# Fitting a helical minibinder to a HIRAN domain

The site on this HIRAN domain-containing protein from Thermodesulfobacteriota posed a mixed chemical problem. Its strands and loops exposed aromatic and aliphatic side chains close to charged ones, so a binder had to cover greasy surface while accommodating groups that prefer water.

Target sequence: MKNNVFSPIQTRLTGVTFDDCQANIRKWGCPDIGTYALVREPENPHDPNAVRVSLFGIYEMGYLPRWLAKDIAPQMDAGRTFIAEFICRNEYGAYENIGITVRIVETVG

Starting minibinder, 67 residues: MSLLELYRLVSREASKMSLEERRQIKLVADAIEEEGTDDLEAVIDRHDAAGLVSPEVVEFLRRQVNQ

All structures and outcomes here were predicted by computation, and none was measured. Each step made one or more swaps in the binder and was compared with the working design, the best one so far.

## The acidic rim and the aromatic patch

Step 1, Arg23Ala, removed a helix 2 side chain that formed a salt bridge with target Asp19. The swap was predicted to be harmful and was dropped. Alanine made no lasting contact, and the binder also lost a backbone hydrogen bond to target Phe56 and packing on target Trp28, suggesting effects beyond one charge pair.

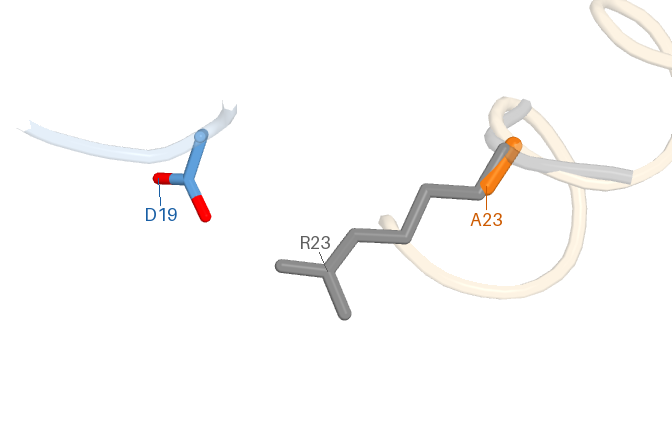
Arg23Ala near target Asp19, with the old side chain gray, the new one orange and the target blue. The close-ups each come from a single predicted structure, whose polar contacts are dashed; the discussion ignores those that don't recur across predictions.

Step 2 tried Tyr7Leu/Arg23Tyr/Glu33Ala. Binder Tyr7, on helix 1, lay against target Phe56, Ile58 and Tyr59; Arg23 paired with target Asp19, and Glu33 met target Lys27 and Trp28. The set scored level with the working design, which stayed. Leu7 kept only target Phe56, Tyr23 grazed target Asp20, and Ala33 had no partner. New packing of binder Leu4 on target Phe56 may have compensated.

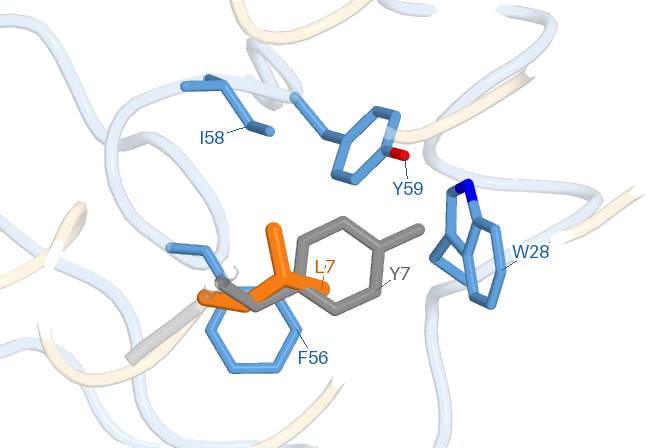
Tyr7Leu beside target Trp28, Phe56, Ile58 and Tyr59.

In step 3, Ser11Trp/Glu33Ser replaced that same glutamate and a serine that touched target Phe56 and shared a backbone hydrogen bond with it. The pair scored far below the working design. Trp11 spread over target Thr35, Tyr36, Ala37, Phe56 and Ile83, but the hydrogen bond vanished and Ser33 made no stable contact. Perhaps the indole was too bulky for helix 1 to sit closely.

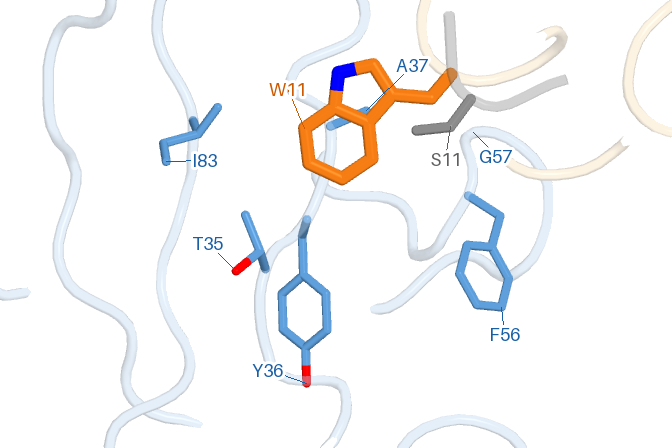
Ser11Trp among target Thr35, Tyr36, Ala37, Phe56 and Ile83.

## Around target Phe56 and Ile58

Step 4, Arg8Leu/Ala29Val, changed an arginine with no regular target partner and an alanine that only brushed target Ile58 and Tyr59. Predicted to be helpful, both swaps entered the working design. Val29 rested on target Ile58 and Leu8 grazed target Phe56, while Tyr7 traded target Ile58 for Trp28. Added nonpolar contact plausibly outweighed the hydrogen bonds lost by binder Tyr7 and Ser11.

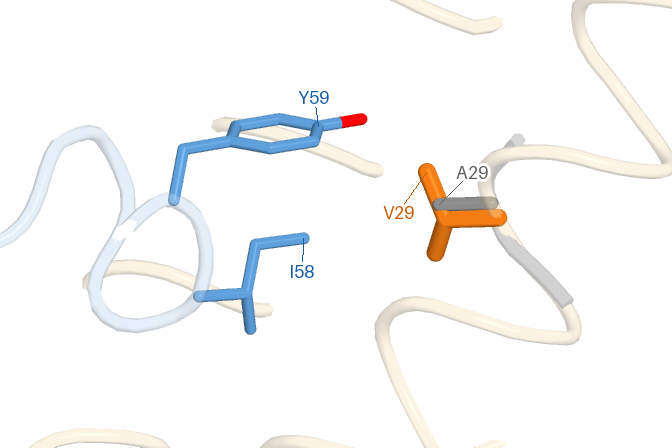
Ala29Val facing target Ile58 and Tyr59.

Leu8Val/Ser11Glu, step 5, altered two neighbors of target Phe56. It scored below the working design. Val8 lost touch with the target, while Glu11 lay against target Ala37 and Phe56, probably poor company for a carboxylate.

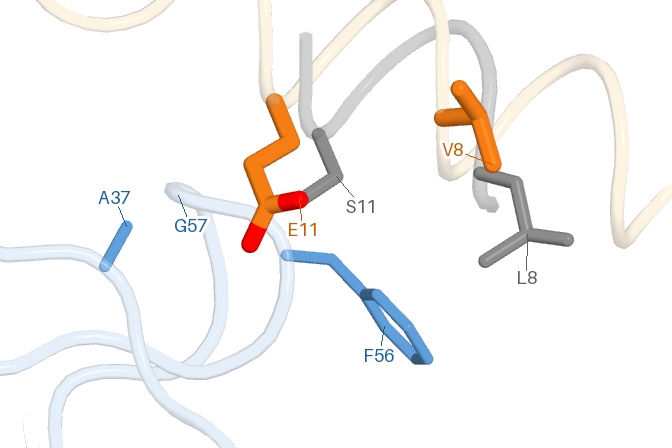
Leu8Val/Ser11Glu near target Ala37, Phe56 and Gly57.

Step 6 was Tyr7Arg/Leu8Val/Lys26Arg. Tyr7 had touched target Trp28, Phe56 and Tyr59, Leu8 had grazed target Phe56, and Lys26 had crossed target Ile58 and Tyr59. The combination was predicted to be harmless but was not adopted. Arg7 retained only target Phe56 and Val8 lost contact. Arg26 kept the lysine's packing and added a salt bridge to target Asp20, possibly balancing those losses.

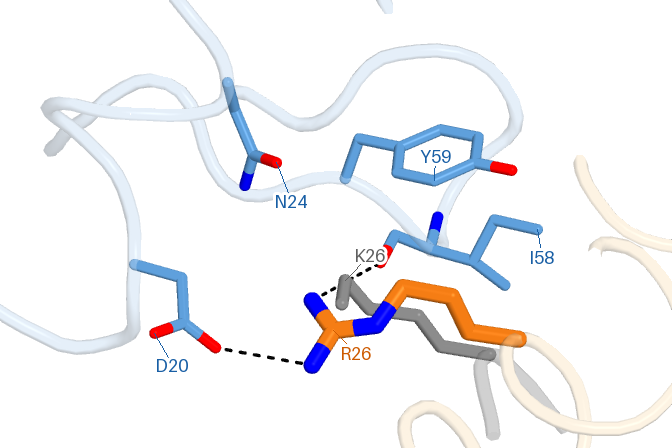
Lys26Arg with target Asp20, Asn24, Ile58 and Tyr59.

Step 7, Val10Ile/Ser11Phe/Ile25Leu, changed two residues resting on target Ile58 and the serine beside target Phe56. The result scored below the working design. Phe11 reached target Thr35, Tyr36 and Ala37 and restored the backbone bond to Phe56, but Ile10 and Leu25 only skimmed target Ile58. Looser packing there may have cost more than the ring gained.

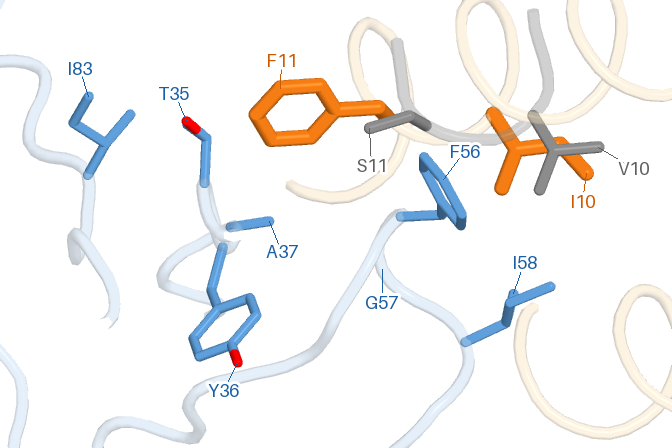
Val10Ile/Ser11Phe beside target Thr35, Tyr36, Ala37, Phe56 and Ile58.

## The central loop and the charged strands

Step 8 introduced Tyr7Arg/Ser11Gly/Leu19Tyr. The tyrosine had touched target Trp28, Phe56 and Tyr59, the serine target Phe56, and the leucine target Arg52. This trio scored above the working design and replaced it. Arg7 lay on target Trp28 and Phe56 and hydrogen-bonded to Tyr59, Gly11 regained the backbone bond to target Phe56, and Tyr19 covered target Asp19, Arg52 and Glu60. Binder Leu4 and Leu8 also settled on target Phe56, suggesting a snugger helix 1, though no single swap could be credited.

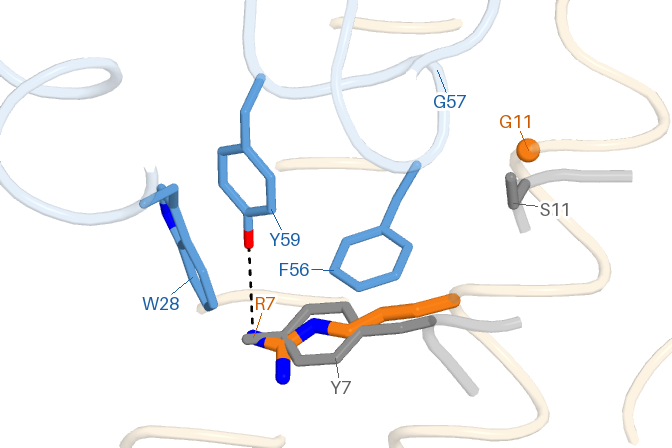
Tyr7Arg/Ser11Gly with target Trp28, Phe56, Gly57 and Tyr59.

In step 9, Ala14Ile/Tyr19Glu replaced an alanine on target Gly57 and the ring covering target Asp19, Arg52 and Glu60. These swaps were predicted to be harmful. Ile14 gained no new partner, and Glu19 formed a salt bridge with target Arg52 but approached target Glu41. Repulsion and lost packing probably offset the new charge pair.

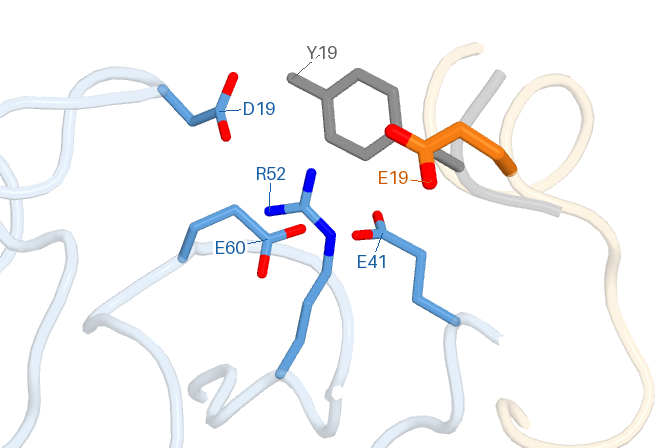
Tyr19Glu among target Asp19, Glu41, Arg52 and Glu60.

## Helix 2 along target Ile58 and Tyr59

Step 10, Lys26Ser/Val29Leu, changed two residues on target Ile58, the lysine also touching target Tyr59. It scored far below the working design. Ser26 reached only target Ile58, Leu29 made glancing contacts, and Arg7 lost its hydrogen bond to target Tyr59. Serine presumably could not replace lysine's long hydrocarbon stem.

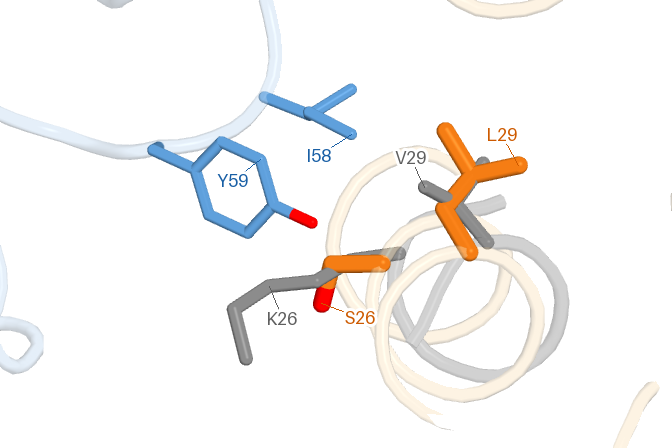
Lys26Ser/Val29Leu opposite target Ile58 and Tyr59.

Gly11Ser/Lys26Arg, step 11, altered the same lysine and the glycine bonded to target Phe56. It was predicted to be harmless, and the working design stood. Ser11 kept the backbone bond. Arg26 preserved the packing and hydrogen-bonded to the backbone of target Ile58, perhaps offsetting Arg7's lost bond to target Tyr59.

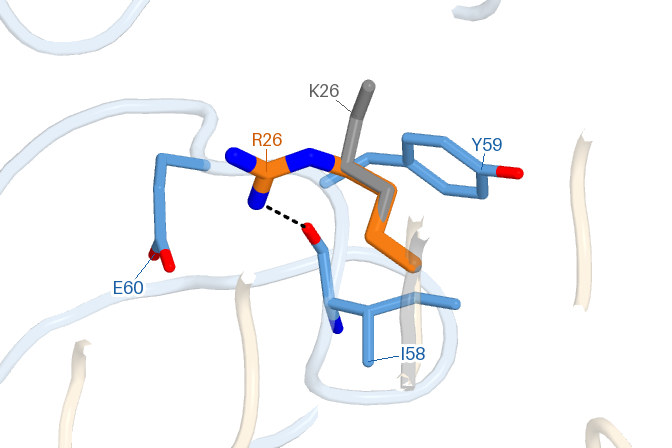
Lys26Arg beside target Ile58, Tyr59 and Glu60.

Step 12 made one swap, Ile25Met, at a residue seated on target Ile58. The variant scored below the working design. Methionine touched the same partner, so the contacts did not explain the result, although a more flexible chain generally costs more to immobilize.

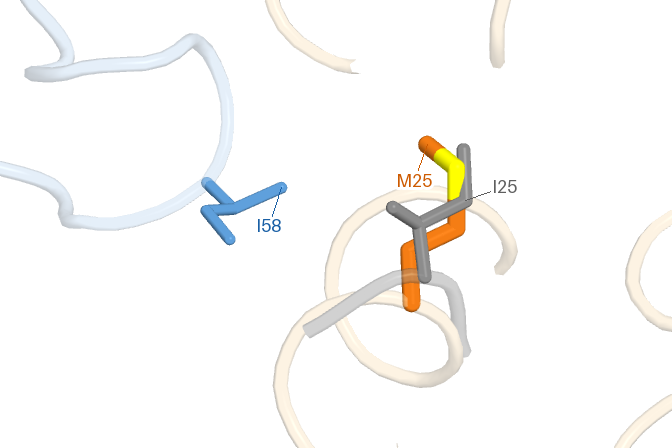
Ile25Met against target Ile58.

## The strand surface and helix 1

Step 13, Val10Tyr/Tyr19Trp, enlarged a valine grazing target Phe56 and Ile58 and the tyrosine on target Asp19, Arg52 and Glu60. The pair was predicted to be very harmful. Trp19 kept the same partners, Tyr10 only brushed target Ala37, and Leu4 left target Phe56. These modest changes did not explain so large a drop.

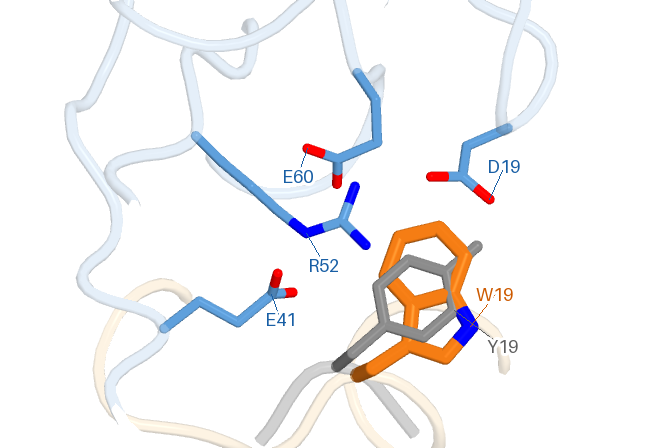
Tyr19Trp with target Asp19, Glu41, Arg52 and Glu60.

In step 14, Ser15Pro replaced a helix 1 serine that scarcely reached target Val39. It scored above the working design and was carried forward. Pro15 nestled against target Ala37, Val39 and Gly57. Its compact nonpolar ring apparently suited this patch enough to outweigh the loss of Gly11's backbone bond and Leu4's packing, both with target Phe56.

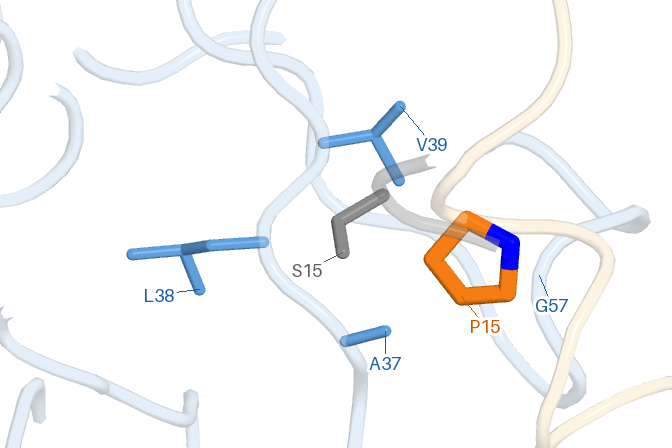
Ser15Pro beside target Ala37, Leu38, Val39 and Gly57.

Step 15 was Arg7Tyr/Gly11Asn/Glu33Lys. Arg7 had engaged target Trp28, Phe56 and Tyr59, Gly11 had grazed target Phe56, and Glu33 had paired with target Lys27. The set scored far below the working design. Tyr7 met target Ile33 and Phe56, Asn11 hydrogen-bonded to the target backbone at Thr35 and Phe56, and Lys33 lay on target Trp28. The reversed charge and extra bulk at position 11 were both plausible causes.

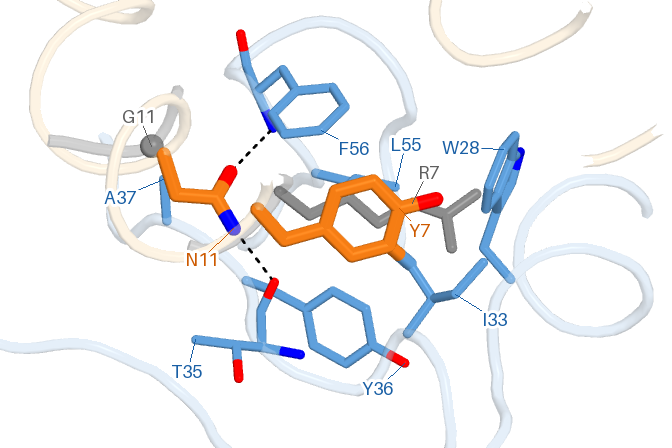
Arg7Tyr/Gly11Asn near target Trp28, Ile33, Thr35 and Phe56, with the old binder laid onto the new pose.

## Helix 2 and its surroundings

Step 16, Glu20Arg/Leu40Tyr, changed residues in helices 2 and 3 that had no lasting target contact. The pair was predicted to be helpful and joined the working design. Neither new residue engaged the target, but binder Arg23 gained a salt bridge to target Asp20. The benefit was presumably indirect, perhaps from more positive charge near the acidic loop.

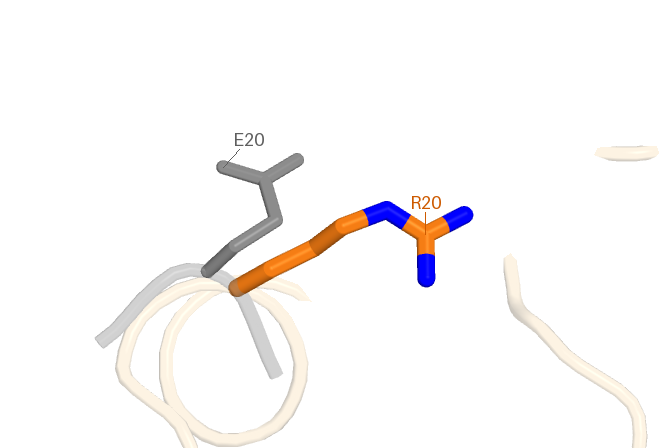
Glu20Arg, with no target residue near enough to draw.

Arg23Tyr, step 17, replaced that partner of target Asp20. It scored about level with the working design and was not kept. Tyr23 only brushed the aspartate. Since alanine had fared worse here earlier, size may have mattered more than charge.

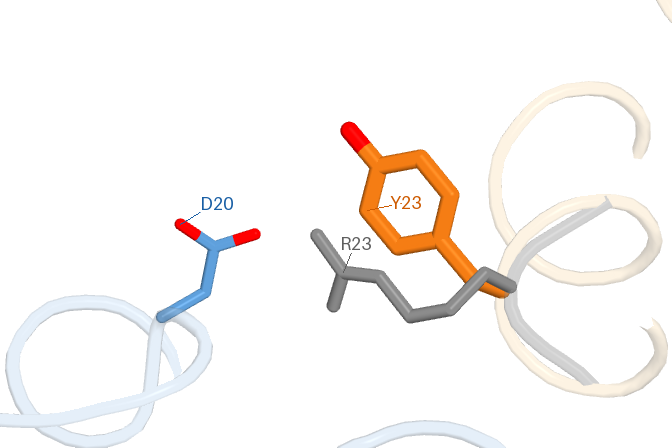
Arg23Tyr near target Asp20.

Step 18 tried Arg22Thr/Lys26Tyr/Val29Ile. Arg22 had paired with target Glu60 and hydrogen-bonded to the backbone of Gly57, Lys26 had paired with target Asp20 while crossing Ile58 and Tyr59, and Val29 had touched target Ile58. The swaps were predicted to be very harmful. No reliable binding arrangement emerged, possibly because two charged anchors went at once.

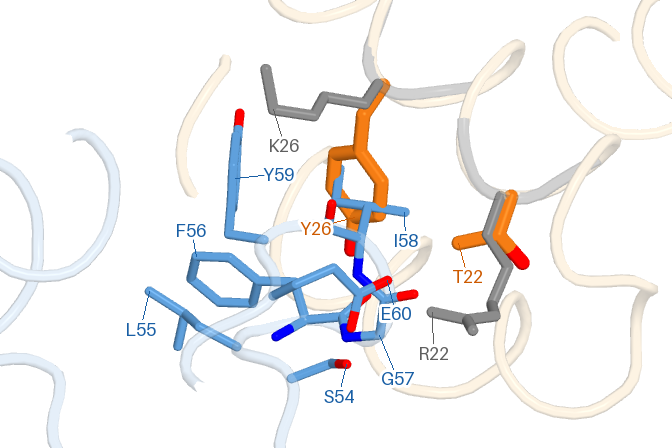
Arg22Thr/Lys26Tyr along target Ser54 to Glu60, with the variant laid onto the earlier design's pose.

## The whole interface

The best design came from step 16 and carried Tyr7Arg/Arg8Leu/Ser11Gly/Ser15Pro/Leu19Tyr/Glu20Arg/Ala29Val/Leu40Tyr. It scored far above the start, with a confidently predicted interface.

Final sequence: MSLLELRLLVGREAPKMSYRERRQIKLVVDAIEEEGTDDYEAVIDRHDAAGLVSPEVVEFLRRQVNQ

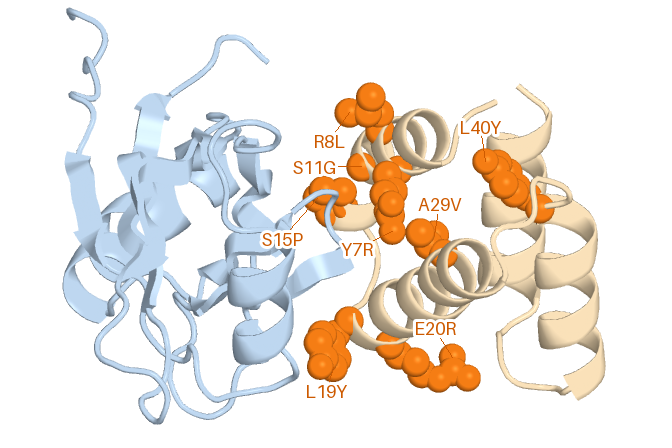
The final complex, with the target pale blue, the binder pale orange and side chains that differ from the start as orange spheres.

The predictions favored compact nonpolar packing: binder Val10, Ile25 and Val29 around target Ile58, Leu8 on target Phe56, and Ala14 and Pro15 by target Gly57. Only the proline's benefit was isolated. Around this center they favored long or aromatic polar side chains: Arg7 among the target's aromatics, Tyr19 over target Arg52, Arg22 at target Glu60, a large residue at position 23, and lysine or arginine at 26. Binder Asp30 and Glu33 supplied acidic partners for target Tyr59 and Lys27.

The predictions disfavored alanine at binder position 23 and methionine at 25. Less certainly, because the swaps came in groups, they argued against anything larger than serine at 11, larger than valine at 10 or 29, or acidic at 19.